# Side-chain replacements in an antibody Fv against a universal stress protein

The target was a universal stress protein from Actinomycetota.

Target sequence: MGYRNVIVGTDGSETAELAVRHAAHLALAFGARLTIVTAFAPQPAAPTDIAEVPEDLKWRITDSAAADERAESAQRIAKELGVKDVRRRTSSGDPAAAIIDVAEDTGGDLIVVGSKGMASPSRFVLGSVPNKVSHHTPCDVMIVHTAS

Starting Fv, with VH and VL each numbered sequentially: VH: DVQLQESGPSLVKPSQTLSLTCSVTGDTSRIPKWSWIRKFPGNRLEYMGYVASSDYTYYNPSLKSRISITRDTSKNQYYLDLNSVTTEDTATYYCANNLRGYWGQGTLVTVSA VL: DIVLTQSPATLSVTPGNSVSLSCRASQSVHENLHWYQQKSHESPRLLIKYADERLSGIPSRFSGSGSGTDFTLSINSVETEDFGMYFCQQSLYQNQTFGGGTKLEIK

Structure prediction before any mutation:
Amino acid sequence: MGYRNVIVGTDGSETAELAVRHAAHLALAFGARLTIVTAFAPQPAAPTDIAEVPEDLKWRITDSAAADERAESAQRIAKELGVKDVRRRTSSGDPAAAIIDVAEDTGGDLIVVGSKGMASPSRFVLGSVPNKVSHHTPCDVMIVHTAS
Amino acid sequence: DVQLQESGPSLVKPSQTLSLTCSVTGDTSRIPKWSWIRKFPGNRLEYMGYVASSDYTYYNPSLKSRISITRDTSKNQYYLDLNSVTTEDTATYYCANNLRGYWGQGTLVTVSA
Amino acid sequence: DIVLTQSPATLSVTPGNSVSLSCRASQSVHENLHWYQQKSHESPRLLIKYADERLSGIPSRFSGSGSGTDFTLSINSVETEDFGMYFCQQSLYQNQTFGGGTKLEIK
């Protein structure tokens, strides 16, 4: 009939915010809960340059407090857009594992991920997170275009 | 509805391997991981680990390399092997997906000479 | 490992009265705290997940609250079937841990 619990991951980046906004609009359209997921490392590495850390490895430099803060910020955005039931979940491990674990544990029925880095002049393989999620997901996955 | 049943020996000698089977029935299409949890005398619960449908495993560091959790999807069965047991491994063993609220009935395993 | 300390260890109550059970985490688990009931000779029963989300089929007299390090399970108007053990459990880390339990018994 429709979705009841939409799952979306965030790392606090502008690209992740686009995915959060798309997921929020979907949750509004279905009258669904939105569950926002952040990943963290149990023992975070200390980077030399945060800006040079690849997106799929940013979780390795993130502690649970920073992850929760990013989820809380995304939660505020979703609430401002009008989603009434917004939950945040912080989970250890890489982002794809975190998203899948939260979907399993909460009964999520739609996972929303961004396409990440789909440049117009060439074909790209999906980024690490959407690729891993689509292979291991317990539910439907929507890949939204976040590159333009 | 999903149902779980543990099976295996109720008595194991020290230094042997404890082997248990979890048999799962019902619709498991949306239940992608299965855990083993044990309860010691004195009501202390310990999360032992899980195996996921992707064959990814997680093991509690306190069990070090003594533990193995595997599955046979054709039989819908999940297995616990705990090597080199001692009397301190005496417990009631449960298979579960605890955050979805599915638990087996539990099986008491006594480790005794 | 995250240590969960439950108090009191034993709580004696007359049916009809209300009680609160405490679970304190050694570090923040945010909302990743769950409550189970286990009666004699039974498997654990999940009551509350993520601090305050009561599972379907759990009586409304059970409620959960808290976040971070301090969590409470409340039982309003305790009934005779409520006596038994209660455990909290955190899932913030893959190495999930349980509290030592609170025994709820008849006064």

All structures and binding outcomes here were computed predictions, and none was tested by experiment.

## 1. VL E53Y

E53Y in CDR-L2 produced a large predicted loss relative to the starting design. VL Glu53 had formed salt bridges with target Arg33, Arg87 and Arg89, and also rested against Arg87. With tyrosine, the complex could not be modelled reliably, so its contacts were unknown. One possibility was that the bulky ring fitted poorly among the arginines.

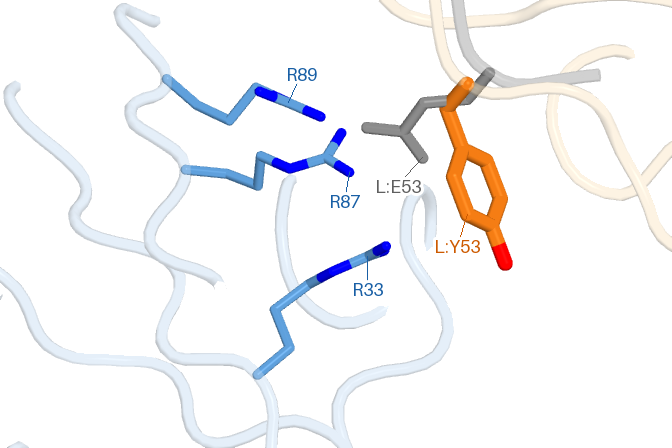
VL E53Y beside target Arg33, Arg87 and Arg89, with the old side chain gray, the new one orange and target residues blue. These views use one predicted model apiece and draw its polar contacts as dashes; the discussion ignores those that don't recur across predictions.

## 2. VH L99V

In CDR-H3, L99V was predicted to be neutral, and the starting design stayed in place. VH Leu99 had lain against target Asp105, which the shorter valine only grazed. Close packing at this spot apparently contributed little.

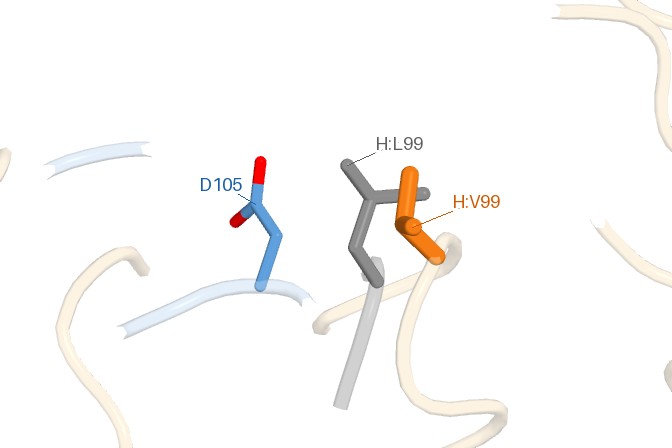
VH L99V next to target Asp105.

## 3. VH A52R

The CDR-H2 replacement A52R gave a better predicted binder, which became the best design so far. VH Ala52 had made no consistent contact, whereas arginine formed salt bridges with target Asp101 and Glu104 and lay along Glu104. Its length and positive charge probably let it engage an acidic helix face that alanine could not reach.

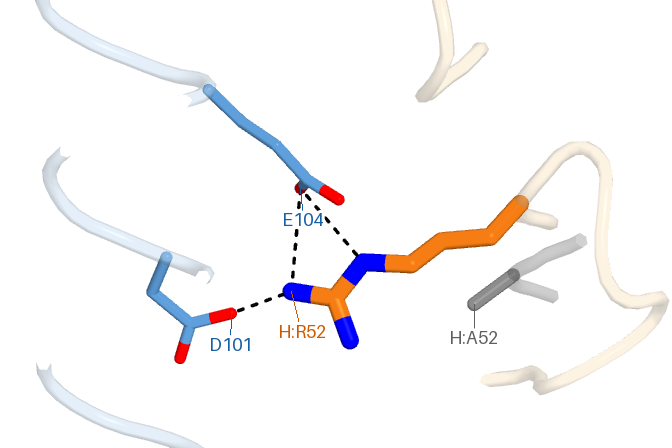
VH A52R with target Asp101 and Glu104.

## 4. VL Y50D

Y50D in CDR-L2 was predicted to destabilize the complex and was dropped. VL Tyr50 had packed against target Arg89 and Thr106. Aspartate made a salt bridge with Arg89 instead, and VL Asn32 gained a hydrogen bond to that arginine, but VL Glu53 lost its bridge to it. One ion pair had thus displaced another, which seemingly did not compensate for the missing aromatic packing.

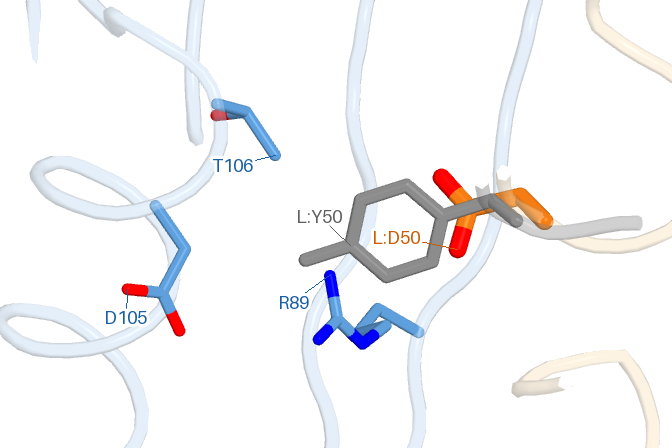
VL Y50D among target Arg89, Asp105 and Thr106.

## 5. VH I31P

A predicted gain followed I31P in CDR-H1, and it was carried forward with VH A52R. Neither isoleucine nor proline touched the target consistently, and VH Arg100 lost a hydrogen bond to the backbone of target Glu104, so the contacts did not explain the result. Proline restricts backbone motion and may have favored a useful loop shape.

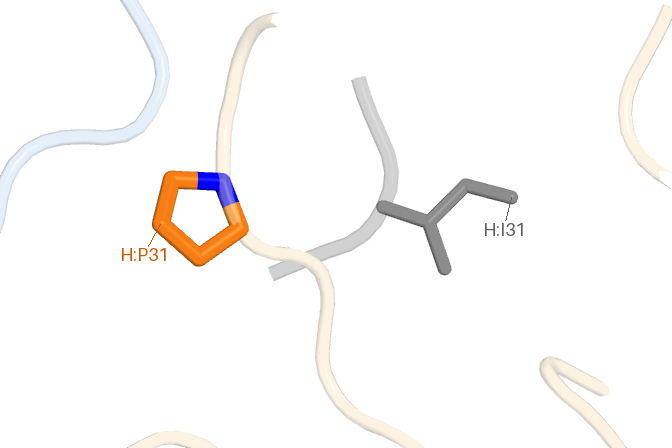
VH I31P, with the earlier binder superimposed on the new pose and no target residue near enough to draw.

## 6. VL L92Y

With L92Y in CDR-L3, the Fv was a much poorer predicted binder than the best design so far. Like VL Leu92, tyrosine packed against target Phe40 and Thr90 and shared a backbone-to-backbone hydrogen bond with target Ser92, although a further bond from its backbone to that serine disappeared.

Nearby, VL His30 lost its packing and its hydrogen bonds to both the side chain and backbone of target Ser64. New contacts from VH Tyr50 to target Asp101 and from VH Tyr56 to target His136 did not compensate. The larger ring may have crowded the neighboring CDR-L1 away from the target.

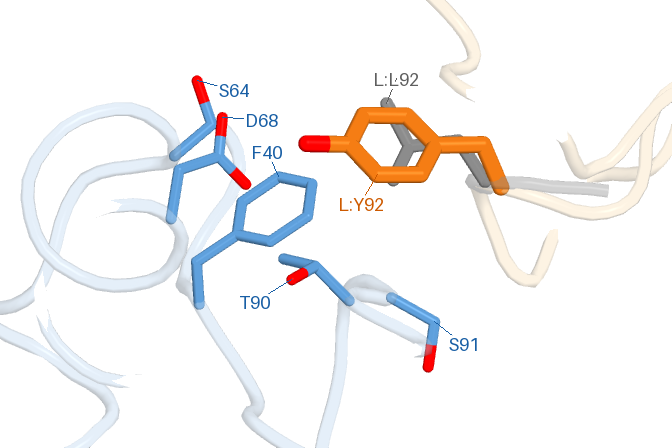
VL L92Y with target Phe40, Ser64, Asp68, Thr90 and Ser91.

## 7. VL L92S

At the same position, L92S left predicted binding about the same and was not kept. Serine gave up leucine's packing against target Phe40 and Thr90 but hydrogen-bonded to the Thr90 backbone. Of the bonds to target Ser92, only the one between backbones remained.

Elsewhere, VL His30 gained packing against target Phe40, VL Tyr93 met target Ser92, and VH Tyr50 bonded to target Asp101. Against this, VH Arg52 lost its bridge to target Glu104, and VL His30 held target Ser64 only by a hydrogen bond to its side chain. These changes plausibly cancelled out.

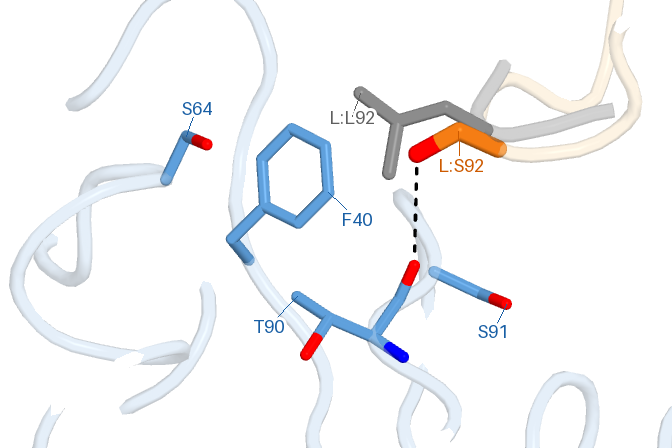
VL L92S near target Phe40, Ser64, Thr90 and Ser91.

## 8. VL L92N

L92N was predicted to be beneficial and joined VH A52R and I31P in the best design so far. Asparagine preserved leucine's packing against target Phe40 and the backbone-to-backbone bond with target Ser92, while adding hydrogen bonds to target Ser64 and Thr90. VL Asn32 also bonded to that threonine. VL His30 stopped packing against target Ser64 but kept its hydrogen bonds there.

An amide of roughly leucine's size seemed to suit this hydroxyl-rich site. VH Tyr50 also gained a hydrogen bond to target Asp101, and VH Tyr56 packed against target His136, but both had done so with L92Y, making them less likely explanations.

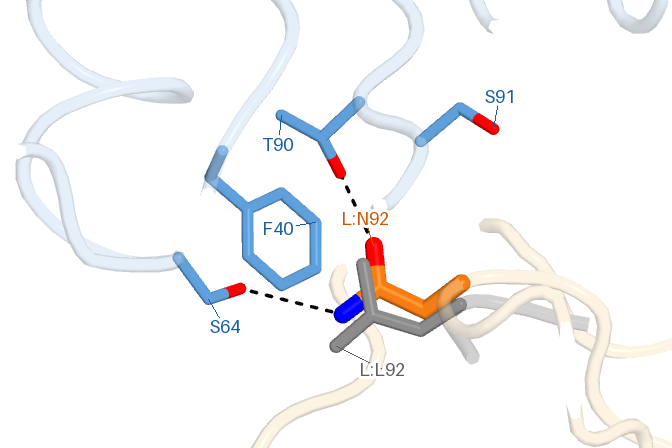
VL L92N alongside target Phe40, Ser64, Thr90 and Ser91.

## 9. VL E53A

Back in CDR-L2, E53A brought neither a predicted gain nor a loss, and glutamate was retained. The salt bridges from VL Glu53 to target Arg33, Arg87 and Arg89 vanished, and alanine made no lasting contact. Ion pairs can yield little net benefit because charged groups must shed water to form them. The result suggested that E53Y had suffered from the added ring more than from the missing charge.

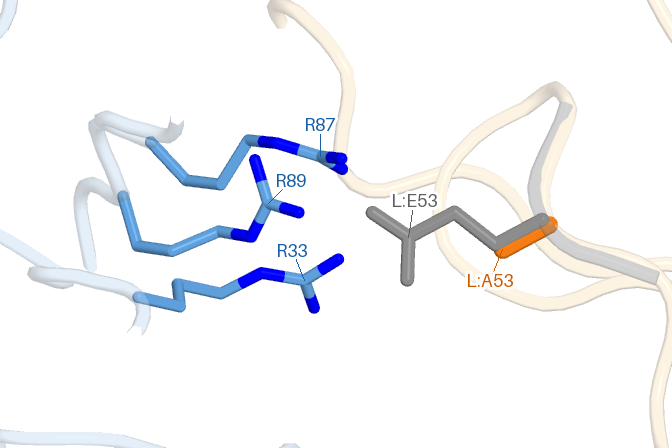
VL E53A facing target Arg33, Arg87 and Arg89.

## 10. VH Y50R

The CDR-H2 variant Y50R was a comparable predicted binder and was not carried forward. A salt bridge to target Asp101 took the place of the hydrogen bond from VH Tyr50. VH Lys33 and Arg52 already paired with that aspartate, so further positive charge perhaps had little to add.

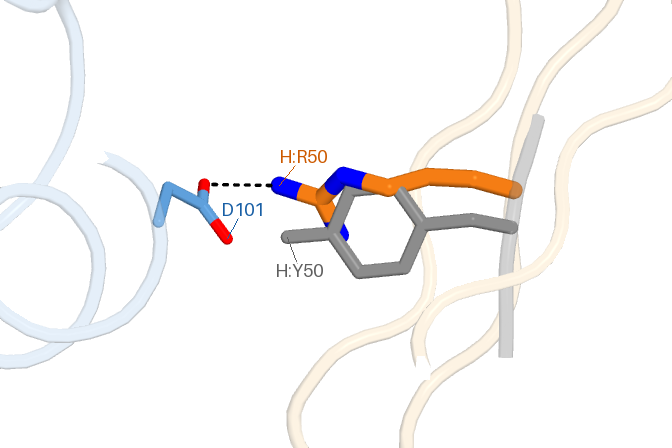
VH Y50R beside target Asp101.

## 11. VH R52A

Restoring the original CDR-H2 alanine through R52A was predicted to be deleterious, so arginine stayed. VH Arg52 had packed against target Ile100 and bridged to Asp101 and Glu104, whereas alanine scarcely reached Asp101. VH Lys33 also lost its bridge to target Asp101, and VH Tyr56 lost its packing against target Ala97 and His136.

VH Ser53 gained hydrogen bonds to target Glu104 and the His136 backbone, and VH Ser54 settled against that histidine, without making up the difference. Arginine therefore appeared to support its neighbors' contacts as well as making its own.

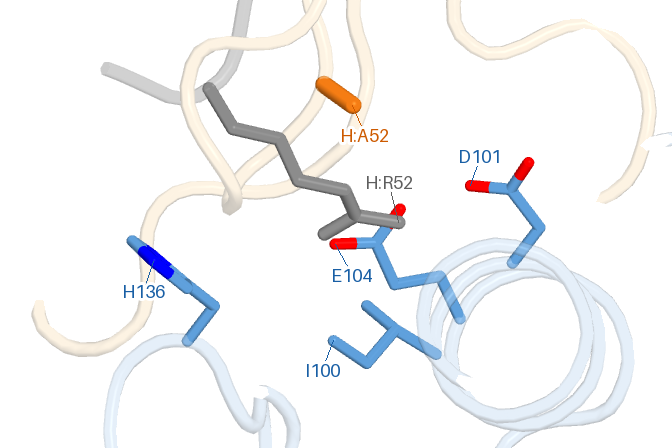
VH R52A with target Ile100, Asp101, Glu104 and His136.

## 12. VH Y56F

Predicted binding was essentially unchanged by Y56F in CDR-H2, and tyrosine was kept. VH Tyr56 had rested on target Ala97, Ile100 and His136, and phenylalanine covered the same residues plus Ala96. On this largely nonpolar patch, the hydroxyl seemed dispensable.

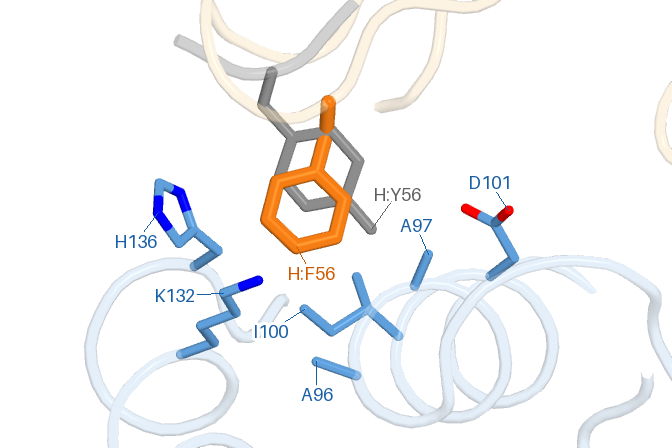
VH Y56F with target Ala96, Ala97, Ile100, Asp101, Lys132 and His136.

## 13. VH K33E

The CDR-H1 charge reversal K33E was predicted to destabilize the complex severely and was discarded. VH Lys33 had formed salt bridges with target Asp101 and Asp105, and its backbone had hydrogen-bonded to target Glu104. No trustworthy binding arrangement emerged for the variant. Repulsion between glutamate and the acidic helix was a likely cause, though its effect could not be separated from the removal of lysine.

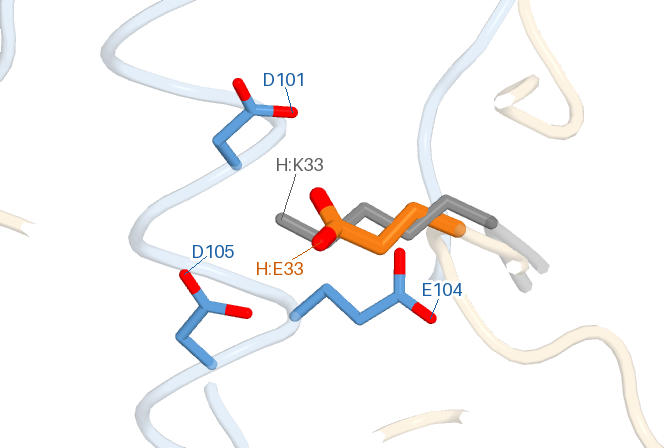
VH K33E, superimposed on the earlier design's pose, with target Asp101, Glu104 and Asp105.

## 14. VH L99S

L99S in CDR-H3 was predicted to be neutral, leaving the best design so far unchanged. Like leucine, serine lay against target Asp105, and it added a hydrogen bond there, while VH Lys33 lost its bridge to target Asp101. Those changes may have offset each other. Together with L99V, the result suggested that this position tolerated smaller side chains.

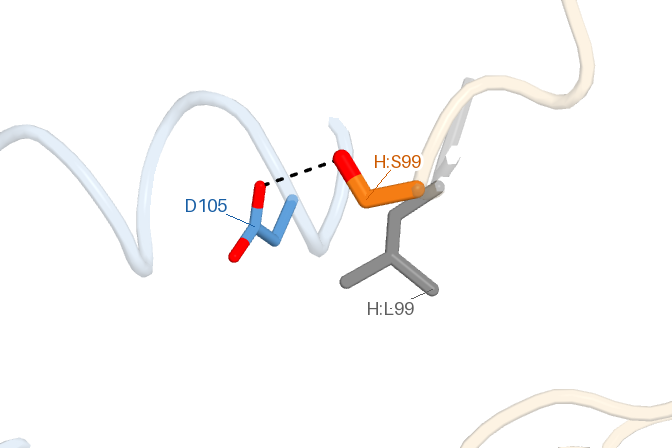
VH L99S next to target Asp105.

## The resulting design

The best design overall carried VH I31P, VH A52R and VL L92N. It was a far better predicted binder than the starting Fv, and its interface was modelled with confidence.

Final sequence: VH: DVQLQESGPSLVKPSQTLSLTCSVTGDTSRPPKWSWIRKFPGNRLEYMGYVRSSDYTYYNPSLKSRISITRDTSKNQYYLDLNSVTTEDTATYYCANNLRGYWGQGTLVTVSA VL: DIVLTQSPATLSVTPGNSVSLSCRASQSVHENLHWYQQKSHESPRLLIKYADERLSGIPSRFSGSGSGTDFTLSINSVETEDFGMYFCQQSNYQNQTFGGGTKLEIK

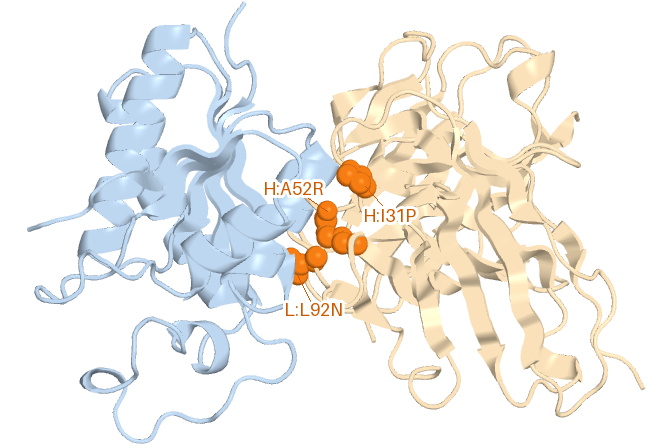
The whole final complex, with the target pale blue, the binder pale orange and the side chains changed by VH I31P, VH A52R and VL L92N as orange spheres.

## What the predictions favored

Opposite the target helix bearing Asp101, Glu104 and Asp105, the predictions favored long, positive side chains, supplied by VH Lys33 and Arg52. Near target Phe40, Ser64 and Thr90, they favored the medium-sized, polar VL Asn92, with VL His30 still hydrogen-bonded alongside it. They also preferred aromatic VL Tyr50 over aspartate against target Arg89 and Thr106, and proline at VH position 31, possibly for loop shape.

Other positions were more permissive: VH 99 accepted valine or serine, VH 56 phenylalanine, VH 50 arginine and VL 53 alanine, all without predicted gain. The predictions argued against an acid at VH 33 or VL 50, a return to alanine at VH 52, and a bulky tyrosine at VL 53 or VL 92.